# Substitutions in a minibinder against a Larkinella DUF4174 domain-containing protein

Target sequence: MLVGMIWLENAGFQSPSLKNTLAAKRDHRRVLVIYSRESSQQELDAQQKAFQAEKTGLAERDLDVIVLTDAKLPETDRRFLMQNPFNLSPATGFKGWLIGKDGGVKHAFTKPVDSGELFRIIDSMPMRQAEMSKGKKS

Starting binder sequence: SKVDEFNEEIAQQIFDFVKKDHNLENVKQLLREKRAEVLRRMKKFSPKEQKEILYVFQAIVDYAFELVEKANQ

Predicted starting complex, target first:
Amino acid sequence: MLVGMIWLENAGFQSPSLKNTLAAKRDHRRVLVIYSRESSQQELDAQQKAFQAEKTGLAERDLDVIVLTDAKLPETDRRFLMQNPFNLSPATGFKGWLIGKDGGVKHAFTKPVDSGELFRIIDSMPMRQAEMSKGKKS
Amino acid sequence: SKVDEFNEEIAQQIFDFVKKDHNLENVKQLLREKRAEVLRRMKKFSPKEQKEILYVFQAIVDYAFELVEKANQ
């Protein structure tokens, strides 16, 4: 029996980078990326609670939510977030980014945003309004 | 949170200084002074919070030196 951990490392079974994950979602999904340190668990919990009953609304807007915790964030992903357009600071405890289907950061926030406010922001975007005119619901 | 506010205050003071002064020895002196300030002020926080503050301070220091190095290319 071979040591499975060595094989997994040699076979390249690693999570894709955040950059590649976002690239794969471009043109298909909107993405909400949430970053939190352990000291900001209260903010993270509030944000997750805001979305707890909103799965239909998220689906209607083609919105994926990616939660990143500092303790589990690979250094390459942290450096990616520190660069433009994300501009994560070393001192930041909580930050979120709304990424449109075109891959652009449309909105950023350092405090939890409720689902109604988030949906209003998304629904004001021209691409979203065009989707709603065509009858897009999910 | 109170920890995030503390960390952001310290980071702002350091990064504002580094934007105006790229002299390595001046930055080192500032960082020594801020380390002493952090060690004093963090005592009002819990032991778990103190570990976070020190972790973040090291990240702030590392980034400050990156900014100095880049400015002196």

The target is a DUF4174 domain-containing protein from Larkinella. Its site includes two loop segments, Arg37 to Ser40 and Ser89 to Gly93, and the helical residues Glu43, Asp70, Arg78, Arg79 and Met82. The 73-residue binder faces it with its N-terminus and its first and third helices. All complexes described here are computational models, and all binding outcomes are predictions drawn from them, not measurements. Each variant carries the binder substitutions in its heading and is compared with the working design, the best one up to that point.

## Aspartate 4 to leucine and tyrosine 55 to asparagine

These substitutions decrease the binder's predicted affinity. Binder Asp4 forms a salt bridge with target Arg37 and hydrogen bonds with Ser39 and Ser40, although it lies near the like-charged Glu43. Binder Tyr55 hydrogen bonds to target Asp70. Leucine cannot make these polar contacts, and asparagine may be too short to reach. The variant has no reliable placement, so its contacts are unknown.

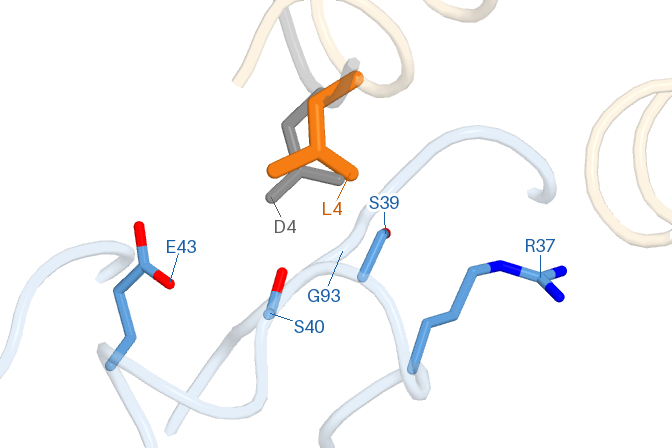
Aspartate 4 to leucine near target Arg37, Ser39, Ser40 and Glu43, with the old side chain gray, the new one orange and target residues blue. Here and below, any dashes link polar atoms that lie close in one sampled model; the description keeps to bonds found in a majority of the models.

## Serine 1 to histidine and phenylalanine 15 to leucine

For this variant, we would expect weaker binding than the working design's. Binder Ser1 hydrogen bonds through its backbone to target Glu43, and binder Phe15 rests against target Pro90. Aromatic rings pair well with proline, so losing the ring may matter, but the model is too uncertain to show this.

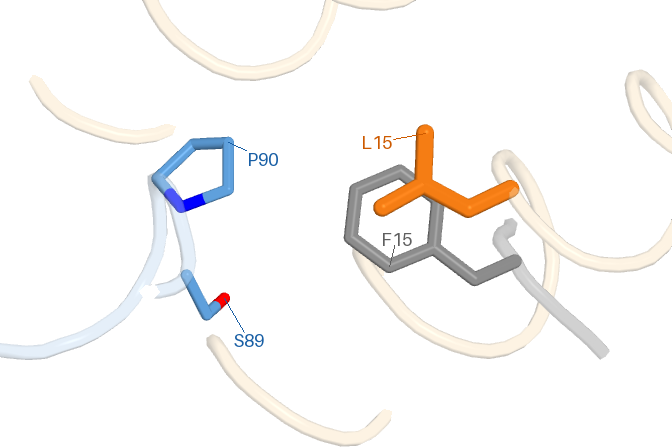
Phenylalanine 15 to leucine near target Ser89 and Pro90.

## Tyrosine 55 to threonine and isoleucine 60 to glutamate

This pair yields a far looser predicted binder, with no dependable binding geometry. Threonine probably cannot reach target Asp70 as tyrosine does. Binder Ile60 only grazes target Pro90 and Ala91, whose nonpolar side chains offer a glutamate no partner.

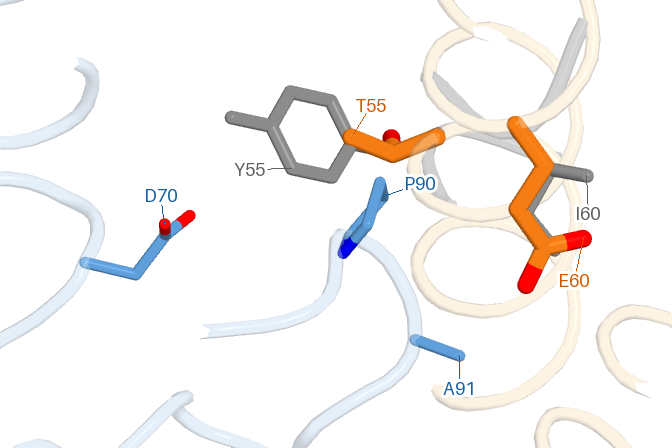
Tyrosine 55 to threonine and isoleucine 60 to glutamate, overlaid on the earlier pose, with target Asp70, Pro90 and Ala91.

## Tyrosine 55 to lysine and glutamate 66 to valine

Together, these substitutions seem to matter little for predicted binding. Binder Lys55, long and positively charged, replaces the hydrogen bond to target Asp70 with a salt bridge. Binder Val66 gives up glutamate's salt bridge to target Arg79. Elsewhere, binder Asp4 and Glu52 lose their salt bridges to target Arg37, and Glu52 approaches the like-charged target Glu38. The gain may offset these losses. The starting sequence remains the working design.

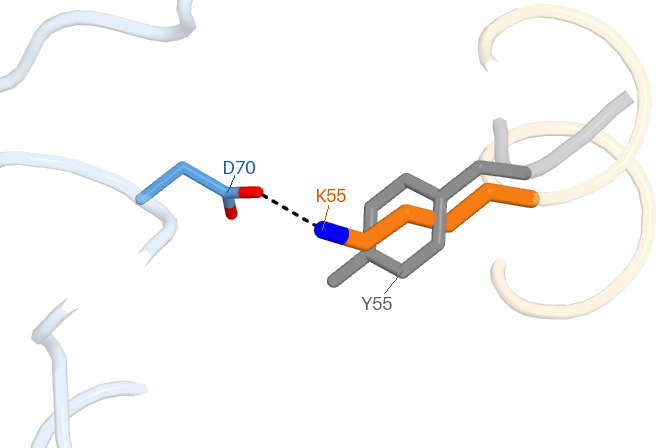
Tyrosine 55 to lysine with target Asp70.

## Asparagine 7 to glutamate and alanine 59 to lysine

These changes sharply decrease predicted affinity, and the binder finds no settled position. Binder Asn7 lightly contacts target Arg37 and Ala91, while binder Ala59 just reaches target Pro90. A long, charged lysine may fit poorly beside the proline, although the glutamate could also contribute.

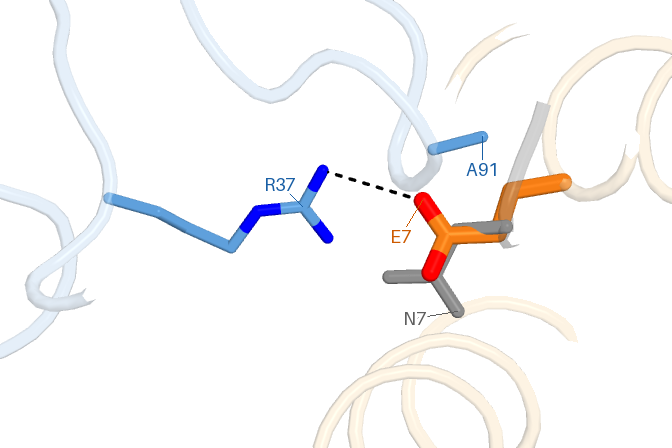
Asparagine 7 to glutamate near target Arg37 and Ala91.

## Phenylalanine 15 to lysine and glutamate 52 to tryptophan

We would expect the Lys15/Trp52 variant to bind far more weakly. It removes both the ring against target Pro90 and the carboxylate paired with target Arg37. Putting charge at a nonpolar contact and bulk at a polar one plausibly explains why no credible complex emerges.

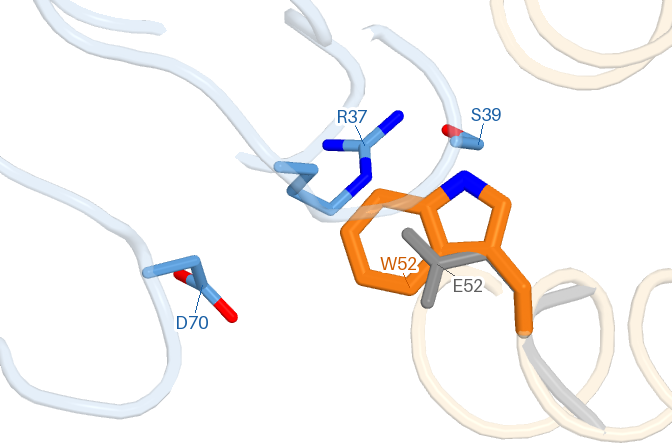
Glutamate 52 to tryptophan, overlaid on the earlier pose, with target Arg37, Ser39 and Asp70.

## Glutamate 52 to phenylalanine and valine 56 to isoleucine

Applied to the working design, these substitutions yield a much looser predicted binder whose placement is uncertain. Phenylalanine cannot preserve the salt bridge to target Arg37. Binder Val56 sits against target Arg37 and Ala91, where even one more carbon could cause crowding.

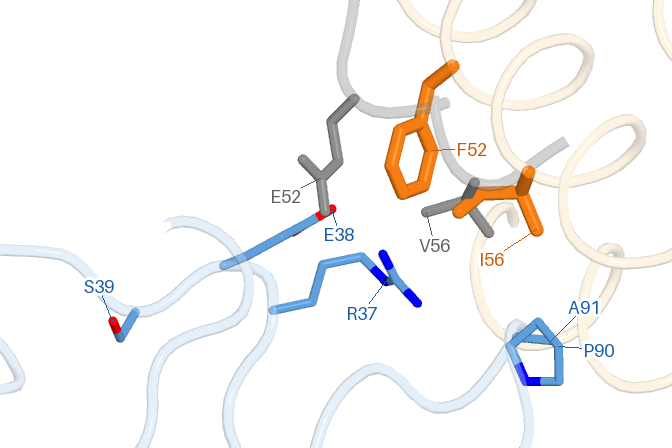
Glutamate 52 to phenylalanine and valine 56 to isoleucine near target Arg37, Ser39 and Ala91.

## Alanine 11 to isoleucine and alanine 59 to tyrosine

This pair seems to hurt predicted binding severely. Binder Ala11 and Ala59 lightly touch target Ala91 and Pro90, respectively. A light contact need not mean spare room, and the larger side chains may hold the helices away from this loop. The model gives no firm arrangement to confirm that.

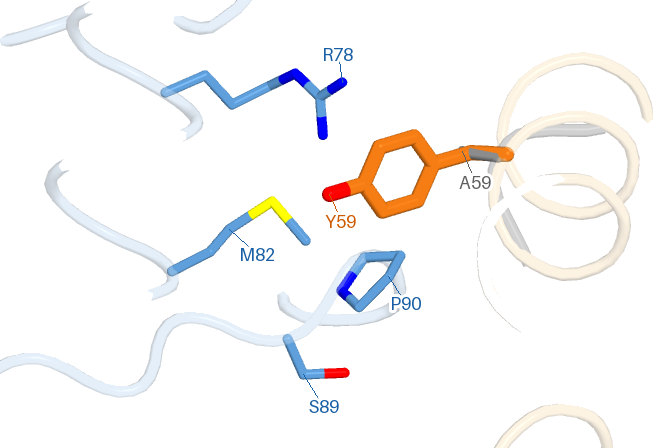
Alanine 59 to tyrosine, overlaid on the earlier pose, with target Arg78, Met82, Ser89 and Pro90.

## Aspartate 4 to serine and phenylalanine 6 to leucine

These substitutions greatly increase predicted affinity. Binder Ser4 keeps a hydrogen bond to target Ser40, gives up the bonds to Arg37 and Ser39, and removes the negative charge near Glu43. Binder Glu52 exchanges its salt bridge with target Arg37 for packing against that residue, and both Glu52 and binder Ser1 gain hydrogen bonds to the target's Ser39 backbone.

Relieving repulsion while retaining a small polar group may let the binder settle better on this loop. Neither phenylalanine nor leucine at position 6 steadily contacts the target, but an indirect effect cannot be excluded. Both substitutions enter the working design.

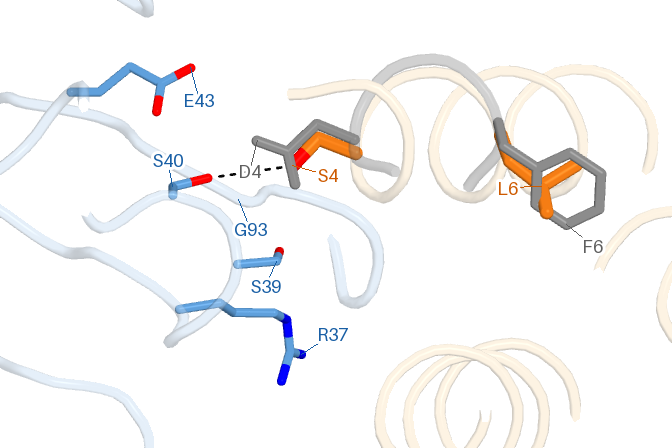
Aspartate 4 to serine and phenylalanine 6 to leucine, with target Arg37, Ser39, Ser40 and Glu43.

## Alanine 11 to leucine and glutamate 66 to methionine

For this variant, we would expect far weaker binding than the new working design's, and its position on the target is unresolved. Leucine adds bulk beside target Ala91, and methionine cannot form the salt bridge to target Arg79. That bridge was also absent from the roughly neutral Lys55/Val66 variant, which tentatively points to crowding at position 11.

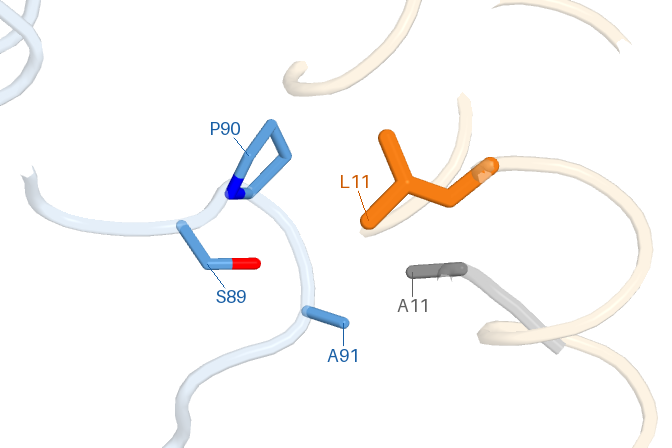
Alanine 11 to leucine near target Ser89, Pro90 and Ala91.

## Glutamate 8 to arginine and isoleucine 60 to leucine

This combination yields a far looser predicted binder with no trustworthy pose. Binder Glu8 and Ile60 both lie against target Ala91 in the working design. One substitution reverses a charge and the other alters side-chain branching, but the contacts do not reveal which matters.

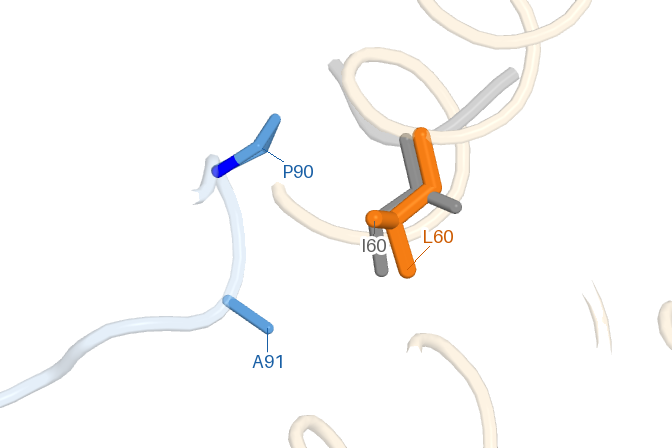
Isoleucine 60 to leucine near target Pro90 and Ala91.

## Phenylalanine 15 to tyrosine and valine 56 to glutamate

These substitutions seem to hurt predicted binding badly, leaving the complex poorly defined. Tyrosine retains a ring for target Pro90 but adds a hydroxyl. Glutamate replaces a compact nonpolar side chain against target Arg37 and Ala91, and the cost of burying its charge may outweigh any attraction to the arginine.

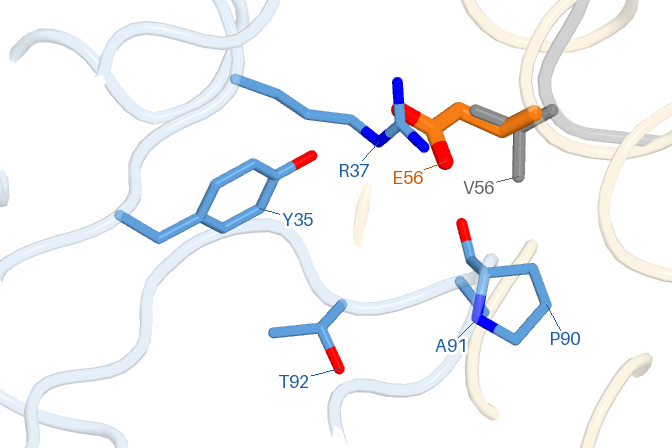
Valine 56 to glutamate, overlaid on the earlier pose, with target Tyr35, Arg37, Pro90 and Ala91.

## Serine 4 to valine and isoleucine 60 to lysine

These changes greatly decrease predicted affinity, and no convincing pose is found. Valine lacks the hydroxyl with which binder Ser4 bonds to target Ser40. Lysine brings charge to a nonpolar contact with target Ala91. Either mismatch could be responsible.

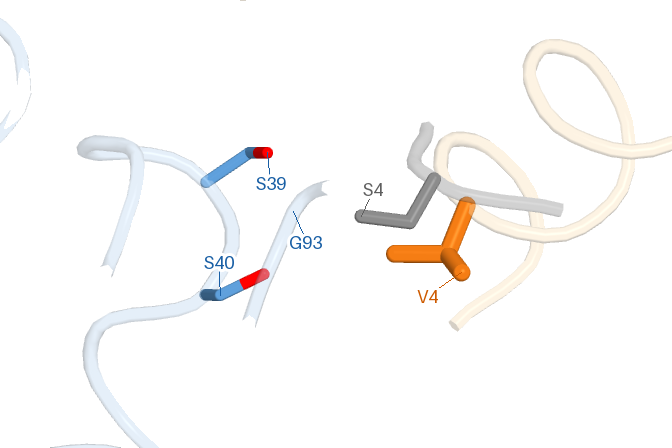
Serine 4 to valine, overlaid on the earlier pose, with target Ser39, Ser40 and Gly93.

## Glutamate 52 to asparagine and isoleucine 60 to threonine

We would expect the Asn52/Thr60 variant to bind much more weakly. Binder Glu52 lies against target Arg37 and Ser39 and hydrogen bonds to the serine's backbone and side chain. Asparagine is shorter and neutral, while threonine offers target Ala91 less nonpolar surface than isoleucine. Both may weaken the fit, though the variant cannot be placed with certainty.

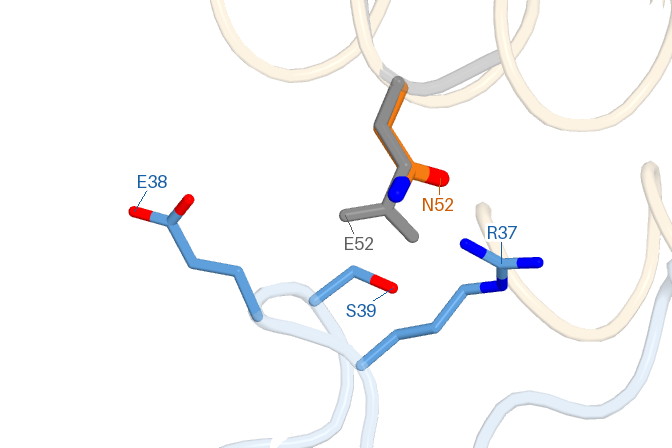
Glutamate 52 to asparagine near target Arg37, Glu38 and Ser39.

## Serine 1 to asparagine and alanine 59 to serine

This pair yields a tighter predicted binder. Binder Ser1 hydrogen bonds to the target's Ser39 backbone and, through its own backbone, to Glu43. Asn1 keeps bonds to both and adds target Ser40, which binder Ser4 releases. An amide can both donate and accept hydrogen bonds, which may suit this polar patch. Binder Ser59 only brushes target Pro90, as alanine does, so its share of the gain is unclear. Both substitutions are carried forward.

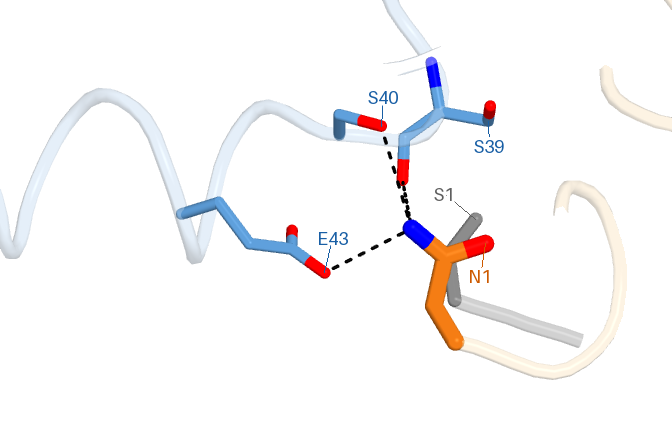
Serine 1 to asparagine with target Ser39, Ser40 and Glu43.

## Glutamate 52 to leucine and valine 56 to aspartate

These substitutions seem to hurt predicted binding greatly, and the binder shifts on the target. Binder Leu52 lies against target Glu38 and Ser39 without glutamate's hydrogen bonds. Binder Asp56 keeps valine's contact with target Arg37 and bonds to the Glu38 and Ser39 backbones and the Ser39 side chain. Binder Ser4 gains contacts with target Ser40 and Glu43, and binder Glu8 bonds to the target's Gly93 backbone. However, binder Asn1 loses its bonds to target Ser39, Ser40 and Glu43. The new contacts apparently do not compensate for the disrupted arrangement.

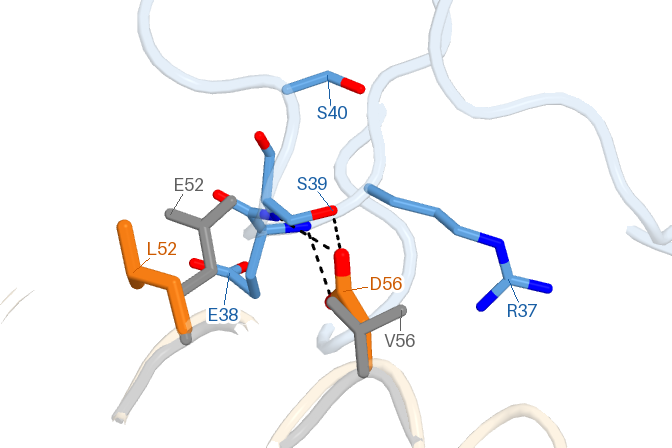
Glutamate 52 to leucine and valine 56 to aspartate, with the old binder overlaid on the new pose beside target Arg37 to Ser40.

## Glutamate 8 to tyrosine and glutamate 52 to histidine

These changes strongly decrease predicted affinity and leave the binding mode undetermined. Binder Glu8 now only skims target Ala91, Thr92 and Gly93, where a tyrosine ring may not fit. Histidine probably cannot reproduce the hydrogen bonds of binder Glu52 to target Ser39.

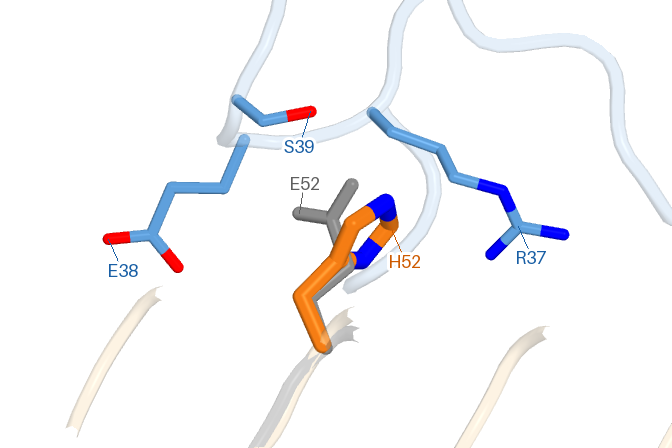
Glutamate 52 to histidine, overlaid on the earlier pose, with target Arg37, Glu38 and Ser39.

## Phenylalanine 15 to valine and tyrosine 63 to tryptophan

For this variant, we would expect weaker binding than the working design's. Binder Val15 loses phenylalanine's contact with target Pro90. Binder Trp63 retains tyrosine's contact with Pro90 but exchanges target Met82 for Ser89, while binder Asn7 settles against target Ala91. Reduced nonpolar packing around the proline and methionine is a plausible cause.

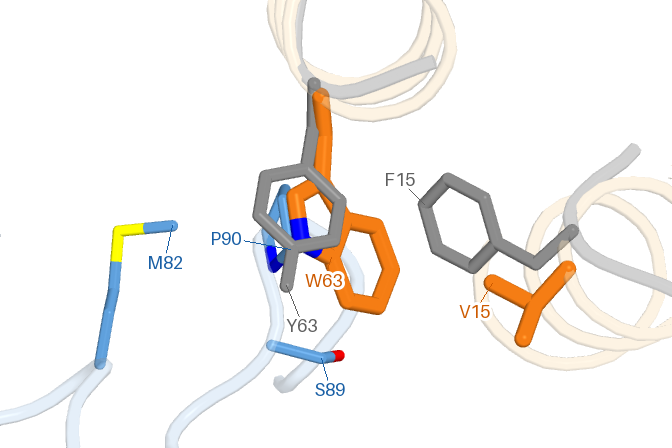
Phenylalanine 15 to valine and tyrosine 63 to tryptophan near target Met82, Ser89 and Pro90.

## The final design and the target's preferences

The best design overall carries serine 1 to asparagine, aspartate 4 to serine, phenylalanine 6 to leucine and alanine 59 to serine. It is predicted to bind far better than the starting design, with a confidently modelled interface.

Final binder sequence: NKVSELNEEIAQQIFDFVKKDHNLENVKQLLREKRAEVLRRMKKFSPKEQKEILYVFQSIVDYAFELVEKANQ

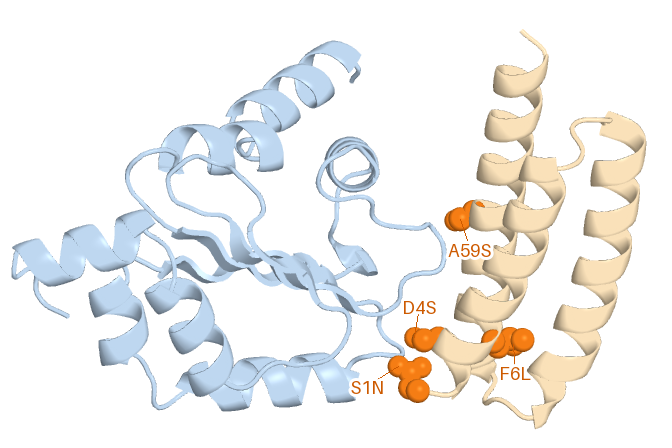
The final complex, with the target pale blue, the binder pale orange and side chains differing from the start as orange spheres.

Because substitutions come in pairs, preferences at single positions are inferences. At the target's Arg37 to Glu43 region, the predictions favor hydrogen bonding from binder Asn1 and Glu52, with a small, neutral, polar residue at position 4. Every variant that replaces Glu52 is predicted to bind far more weakly. Binder Val56 supplies compact packing against target Arg37. Binder Val3 contacts target Ser39 and binder Lys48 pairs with target Glu38, though neither is varied.

Around target Pro90, the predictions favor binder Phe15 and Tyr63, the latter also reaching target Met82. The salt bridge from binder Glu66 to target Arg79 persists but may be dispensable. The predictions argue against enlarging position 11, placing a large residue at 59, replacing Ile60, introducing an acid at 56, or making position 4 hydrophobic.